# Redesigning a nanobody against acylphosphatase-2

The target is acylphosphatase-2: MSALTKASGSLKSVDYEVFGRVQGVCFRMYTEEEARKLGVVGWVKNTSQGTVTGQVQGPEDKVNAMKSWLSKVGSPSSRIDRTKFSNEKEISKLDFSGFSTRY

The starting nanobody, numbered sequentially along its chain, is: DVQLVESGGGLVHPGGSLRLSCAASGRTFNIPIMGWFRQAPGKDREFVAAIVLSGGTTYYADSVQGRFTISRDNDKNSVYLQMNSLKPEDTAVYYCAARQVSRYGDEYYSKEYWGRGTQVTVSS

Modelled complex:
């Protein structure tokens, strides 16, 4: 791995949790599609508490776009009541090769 | 609060067109997305179309893709739904919806507002 790879770009990682009527509304499917469109990686999962949670990584501007989608847009049939972001940090490399649904 | 008023509904023959309008008034700040849902008798309310107001990105239900077009006029706080090639299964009450979002630290809070609806009837 070259020094340029370690020093390149503003790669960011952020965790998220979306609250509301967000399960049973294809939220995870639309999250995967939006992530693919933006070119970000990570994962999305339903929780036993009825929320949707996950992690997003990529270039800073693309992570910011994904955060906007997760907080303002969501899947068409969802009702987003609240979105919380945590553990936002700069990273030197991506921890994932794509964006996947976890169970 | 935010008030949404729909207009433009009516009776039209199959294959016809209608244009729905929705005007937002009141405290209309921080509304990133507006859209349309519909509810046919005896069925759940379903998503039709939405538009992100800042960038103009649009979303459509599969059932209306290619026939309906959502657009916006941010100066008038309004969105429009052009409905072409209407079919009997498009018959429903169409509701305008808006999502208002506030940020507090690392958390974003949302509230949804709904209009009273406008009837669209597609019948021969």
């Amino acid at each position: 791995m070259s020094a340029l790879t370690k020093a390149s770009g503003s790669l960011k990682s952020v965790d998220y949790e979306v609250f509301g009527r967000v399960q049973g509304v294809c939220f995870r499917m639309y999250t995967e599609e939006e992530a693919r469109k933006l070119g970000v990686v990570g994962w999305v999962k339903n929780t036993s508490q009825g929320t949707v949670t996950g992690q997003v990584q990529g270039p800073e501007d693309k992570v910011n776009a994904m955060k906007s989608w997760l907080s303002k847009v969501g899947s068409p049939s969802s009702r987003i009541d609240r979105t919380k972001f945590s553990n936002e940090k700069e990273i030197s490399k991506l921890d994932f090769s794509g964006f996947s649904t976890r169970y | 609060d935010v008030q949404l008023v729909e207009s433009g509904g009516g009776l039209v023959h199959p294959g016809g067109s209608l244009r729905l309008s929705c005007a937002a008034s009141g405290r209309t700040f921080n509304i990133p997305i507006m859209g349309w849902f519909r509810q046919a008798p005896g069925k759940d309310r379903e998503f039709v179309a939405a538009i992100v107001l800042s960038g103009g990105t649009t979303y459509y239900a599969d059932s209306v893709q290619g026939r309906f077009t959502i657009s916006r006029d941010n100066d008038k706080n309004s969105v429009y739904l052009q409905m072409n090639s209407l079919k009997p299964e498009d018959t429903a009450v169409y509701y305008c919806a808006a999502r208002q979002v506030s940020r507090y630290g690392d958390e974003y809070y949302s509230k949804e507002y709904w209009g009273r609806g406008t009837q669209v009837t597609v019948s021969s």

All structures and binding effects here come from computation, not measurement.

1. Swapping the binder's proline 32 to leucine and tyrosine 108 to asparagine seems to diminish predicted affinity sharply. Pro32, in CDR1, rests against target Lys72. Tyr108, in CDR3, lies against target Ser71 and Phe85 while pairing its backbone with Thr83. The variant has no reliable placement, perhaps because asparagine cannot replace a ring that spans helix and strand, though either swap could be responsible.

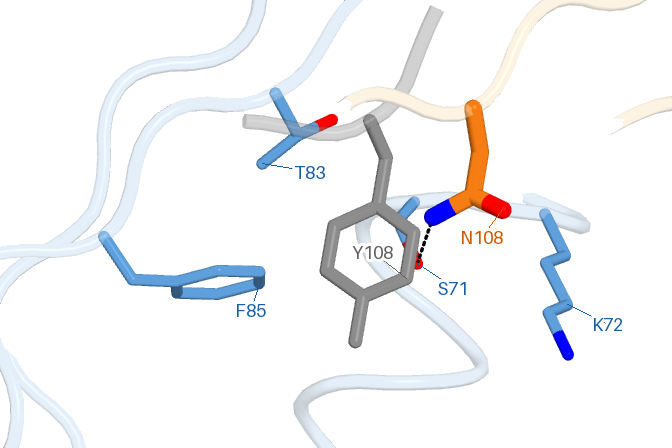
Tyrosine 108 to asparagine, with the old side chain gray, the new one orange, and target Ser71, Lys72, Thr83 and Phe85 blue. The close-ups each come from a single predicted structure, whose polar contacts are dashed; the text goes by what most predictions agree on, which may be fewer bonds.

2. The variant with tyrosine 59 to tryptophan, serine 110 to aspartate and glutamate 112 to glycine is predicted to bind far worse. Tyr59, in CDR2, hydrogen-bonds to target Trp69 and touches Val73. In CDR3, Ser110 pairs with target Asp81, and Glu112 meets target Arg79. No dependable pose emerges, and repulsion between the new aspartate and Asp81 is one possible cause.

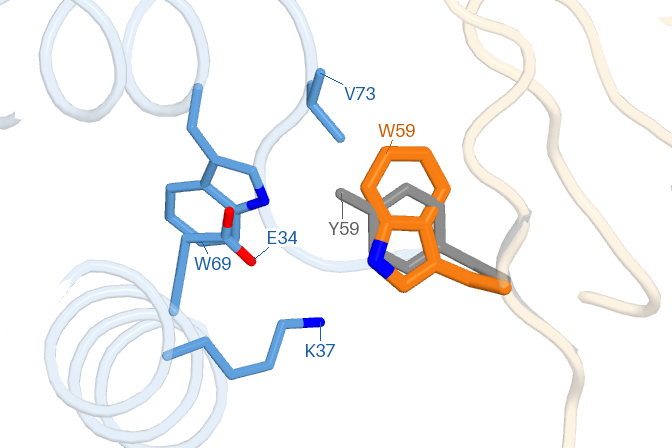
Tyrosine 59 to tryptophan, overlaid on the earlier pose near target Trp69 and Val73.

3. With valine 101 to leucine, the binder is expected to grip the target worse. Val101, in CDR3, sits against Lys72 on the target helix. The variant's placement is uncertain, but leucine's extra carbon may not fit. The starting sequence remains the working design.

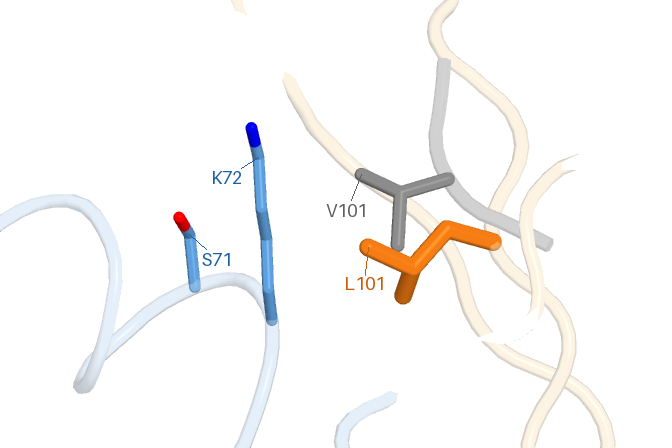
Valine 101 to leucine beside target Ser71 and Lys72.

4. If serine 110 were swapped to alanine, modelled binding would probably be improved. Both residues make the backbone hydrogen bond to target Asp81, so the contacts show no clear cause. Shedding the hydroxyl may suit the nearby hydrophobic Ile80 of the target. Ala110 joins the working design.

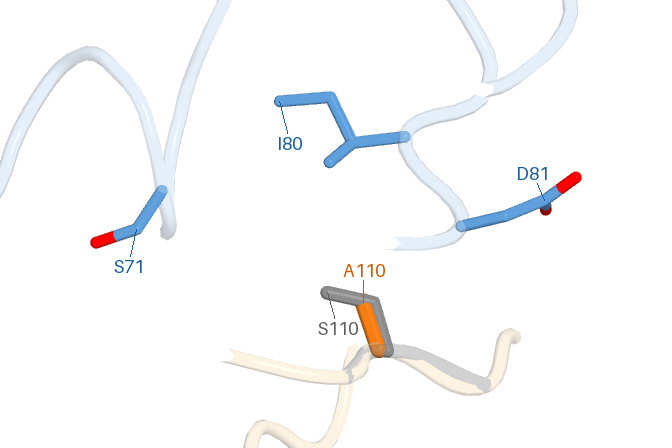
Serine 110 to alanine beside target Ser71, Ile80 and Asp81.

5. In terms of predicted binding, proline 32 to histidine with arginine 99 to serine makes the binder far inferior to the working design. Arg99, in CDR3, hydrogen-bonds to the target backbone at Lys72, Val73 and Ser78, a span serine is probably too short to cover. Pro32's contact with target Lys72 is also at stake, and the variant cannot be placed reliably.

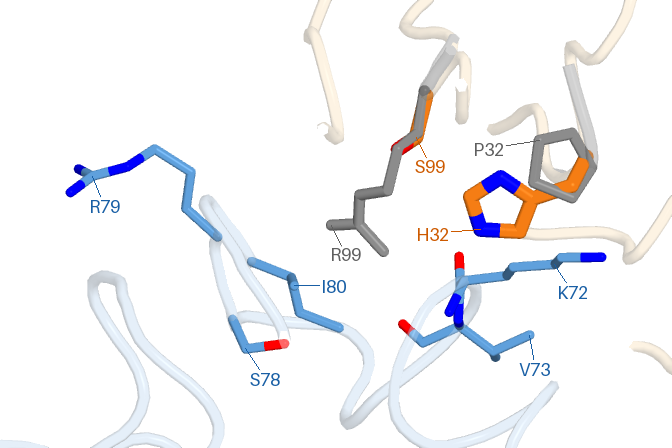
Arginine 99 to serine and proline 32 to histidine, overlaid on the earlier pose near target Lys72, Val73 and Ser78.

6. Swapping isoleucine 33 to leucine, threonine 57 to isoleucine and alanine 110 to histidine seems to diminish computed affinity greatly. Ile33, in CDR1, touches target Val73, while Thr57, in CDR2, has no consistent partner. Histidine may crowd the backbone pairing with target Asp81, but three swaps and an uncertain pose leave that open.

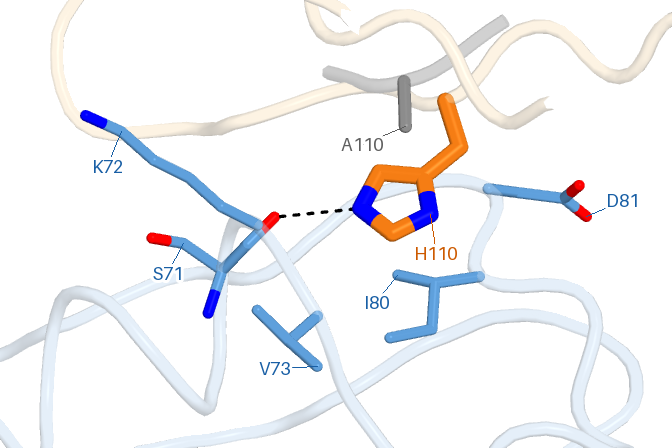
Alanine 110 to histidine near target Ser71, Ile80 and Asp81.

7. The variant with proline 32 to tryptophan and tyrosine 108 to aspartate is predicted to bind much worse. It adds bulk beside target Lys72 and puts a charge where a ring covered target Ser71 and Phe85. Either could explain why no convincing complex appears.

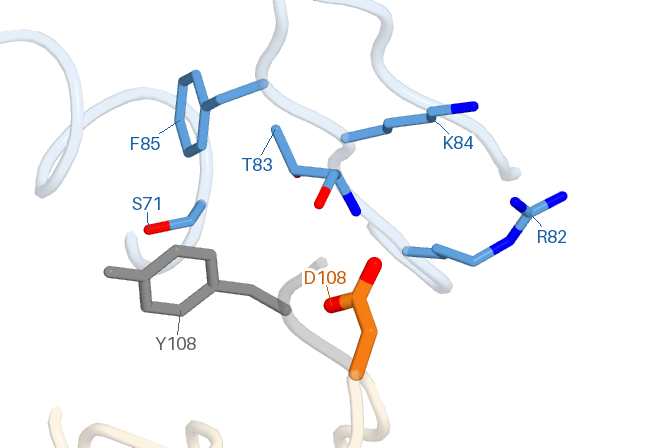
Tyrosine 108 to aspartate, overlaid on the earlier pose near target Ser71, Thr83 and Phe85.

8. With aspartate 106 to asparagine and glutamate 107 to threonine, the binder is expected to grip better. Position 106 in CDR3 keeps its backbone bond to target Phe85. Glu107 had a salt bridge to target Arg82 and touched Lys84, whereas Thr107 simply leans on Arg82. Threonine's preference for strands may help, as may removing two charges that are costly to pull from water. Both swaps carry forward and share the credit.

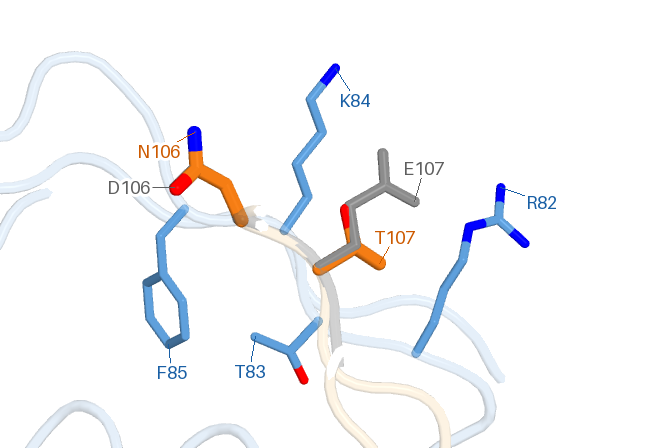
Glutamate 107 to threonine and aspartate 106 to asparagine along target Arg82 through Phe85.

9. If asparagine 106 were swapped to serine, threonine 107 to glutamate and alanine 110 to asparagine, modelled binding would probably be badly compromised. Yet Ser106 adds a hydrogen bond to target Phe85, Glu107 restores the salt bridge, and Asn110 bonds to the target backbone at Ser71 and Ile80. These gains do not explain the result; burying polar groups may cost more than their bonds repay.

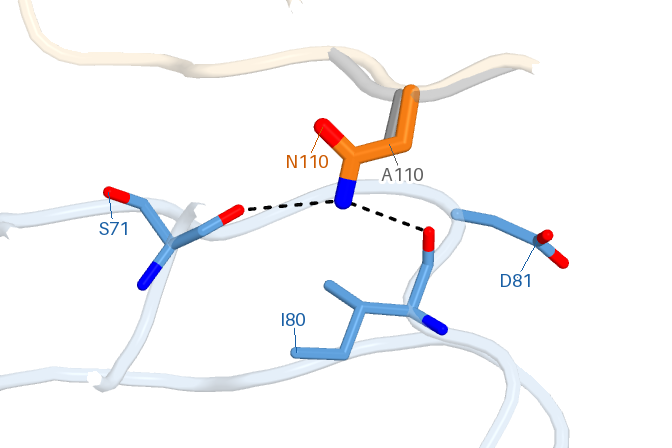
Alanine 110 to asparagine beside target Ser71, Ile80 and Asp81.

10. In terms of predicted binding, tyrosine 59 to methionine puts the binder on par with the working design. Met59 stays against target Val73 but gives up the Trp69 hydrogen bond and the Pro76 contact, while binder Glu112 settles against target Arg79. That hydrogen bond looks dispensable, but the swap is not kept at this step.

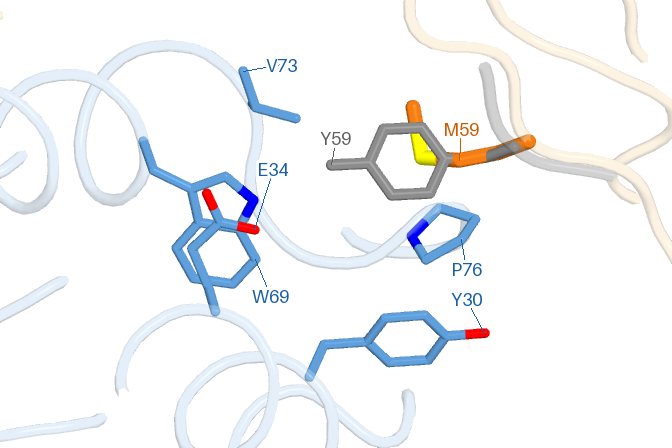
Tyrosine 59 to methionine near target Trp69, Val73 and Pro76.

11. Swapping alanine 110 to leucine seems to diminish predicted affinity drastically. Alanine pairs with target Asp81, whereas the leucine variant finds no trustworthy pose. This lone swap suggests there is little room where the two backbones meet, even for a hydrophobic side chain.

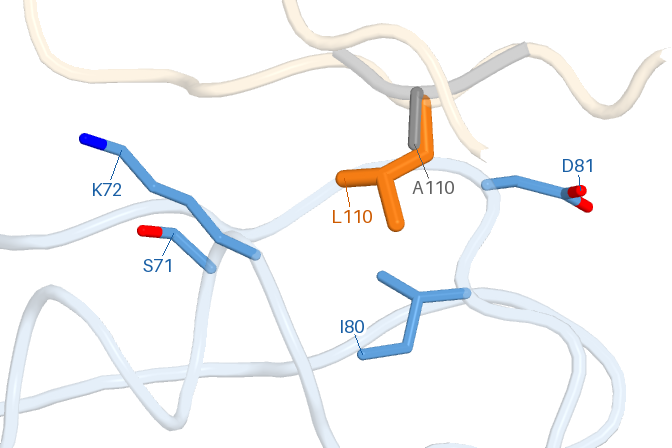
Alanine 110 to leucine near target Ser71, Ile80 and Asp81.

12. The tyrosine 59 to phenylalanine variant is computed to bind far worse. Phe59 keeps target Val73 and loses Trp69 and Pro76, just as methionine did, so those losses alone cannot explain the drop. Perhaps a rigid ring needs its hydroxyl to sit well here, while flexible methionine can adjust.

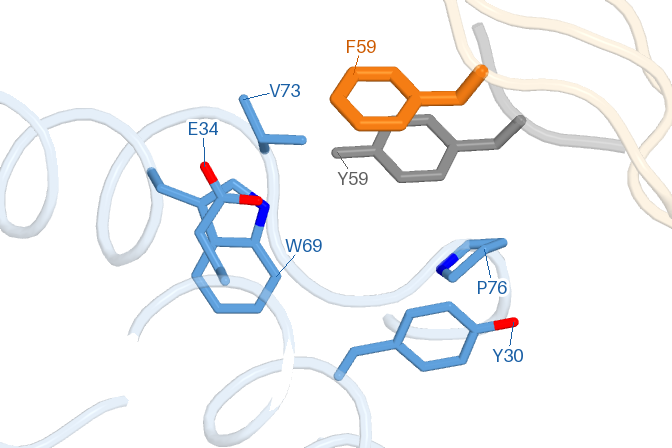
Tyrosine 59 to phenylalanine near target Trp69, Val73 and Pro76.

13. With isoleucine 33 to leucine, tyrosine 59 to methionine and glutamate 112 to aspartate, the binder is predicted to grip better. The contacts offer no explanation, since they thin out. Leu33 only grazes target Lys72 and Val73, Met59 retains just Val73, and binder Val52 loses Val73. Glu112 brushed target Ser78 and Arg79, while Asp112 brushes only Arg79. Methionine alone was neutral, which points to the other swaps or the combination. All three carry forward.

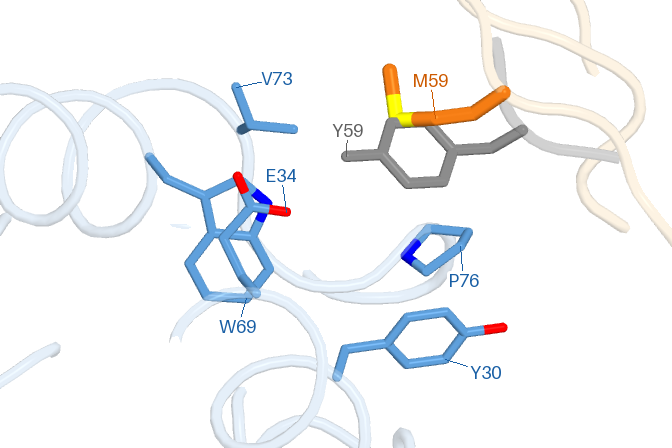
Tyrosine 59 to methionine among target Tyr30, Glu34, Trp69, Val73 and Pro76.

14. If valine 101 were swapped to glycine, modelled binding would probably be severely compromised. Glycine has no side chain to lay against target Lys72 and may loosen CDR3, and the pose becomes uncertain. Since leucine also fared worse, valine's compact, branched shape appears to matter.

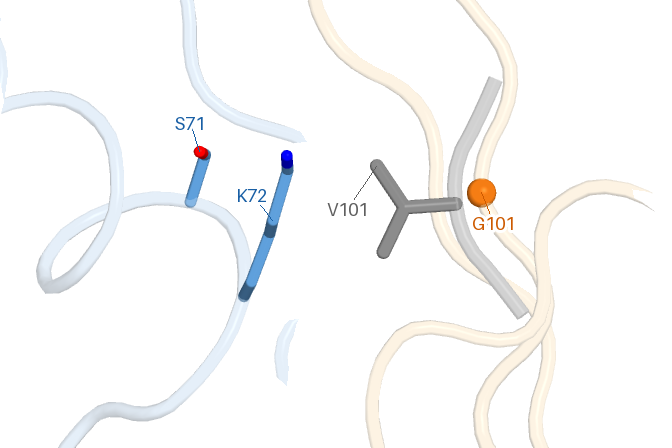
Valine 101 to glycine beside target Ser71 and Lys72.

15. In terms of expected binding, arginine 99 to methionine, tyrosine 109 to arginine and aspartate 112 to glutamate leave the binder far inferior to the working design. No reliable pose remains. Methionine cannot donate Arg99's hydrogen bonds, and replacing Tyr109 puts a positive charge where a ring lay against target Arg82. Both seem likelier causes than position 112, which only skimmed target Arg79.

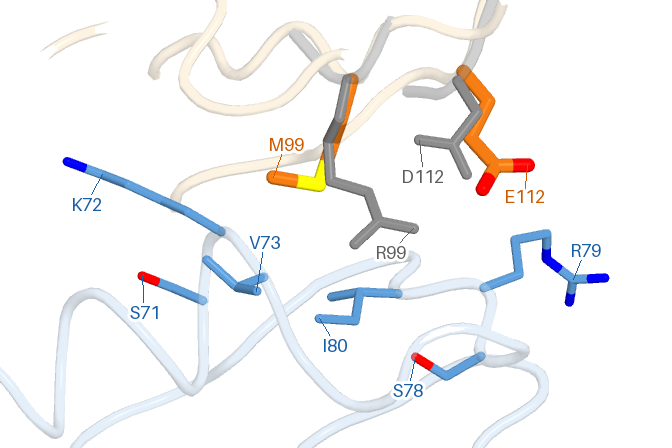
Arginine 99 to methionine and aspartate 112 to glutamate, overlaid on the earlier pose near target Lys72, Ser78 and Arg79.

16. Swapping methionine 59 to tyrosine, alanine 110 to asparagine and lysine 111 to tyrosine seems to diminish computed affinity steeply. Tyr59 adds contact with target Trp69, and position 111 has no lasting partner either way. Asn110 trades alanine's packing against target Ile80 for bonds to the Ser71 and Ile80 backbones. Meanwhile, binder Arg99 loses its bonds to target Val73 and Ser78, and binder Val101 leaves target Lys72. Asparagine may be displacing these neighbors, though it is never tested alone.

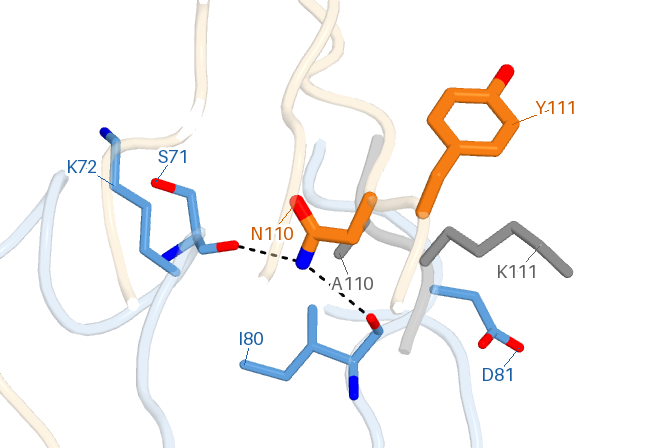
Alanine 110 to asparagine and lysine 111 to tyrosine near target Ser71, Ile80 and Asp81.

The best design comes from step 13 and is predicted to bind far better than the start, with a confidently modelled interface. It carries Leu33, Met59, Asn106, Thr107, Ala110 and Asp112.

Its sequence is: DVQLVESGGGLVHPGGSLRLSCAASGRTFNIPLMGWFRQAPGKDREFVAAIVLSGGTTMYADSVQGRFTISRDNDKNSVYLQMNSLKPEDTAVYYCAARQVSRYGNTYYAKDYWGRGTQVTVSS

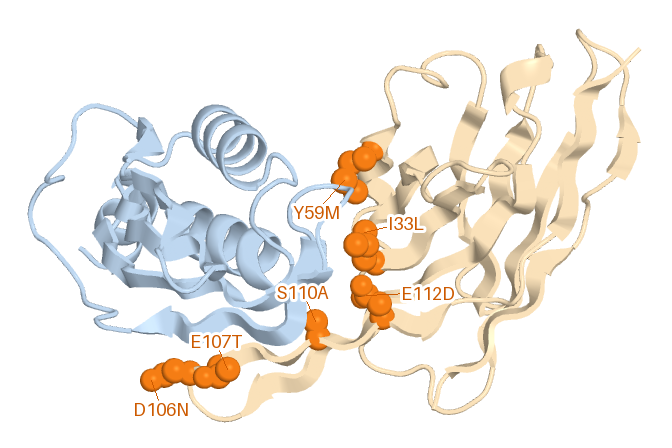
The final complex, with the target pale blue, the binder pale orange, and side chains that differ from the start as orange spheres.

The predictions favor a CDR3 that runs along the target's strand, pairing binder positions 106, 108 and 110 with the backbones of Phe85, Thr83 and Asp81. They prefer small alanine at 110, against target Ile80, and the neutral pair Asn106 and Thr107. The binder's tyrosines at 108 and 109 supply broad packing surfaces, though neither is changed in isolation.

Against the target's helix and loop, the favored binder keeps Arg99 to donate hydrogen bonds, compact Pro32 and Val101 against target Lys72, and framework Phe47 against target Pro76. Binder position 59 accepts methionine or tyrosine against target Val73. The predictions disfavor phenylalanine at 59, leucine or glycine at 101, and bulk at 110, and they do not reliably reward extra hydrogen bonds or salt bridges.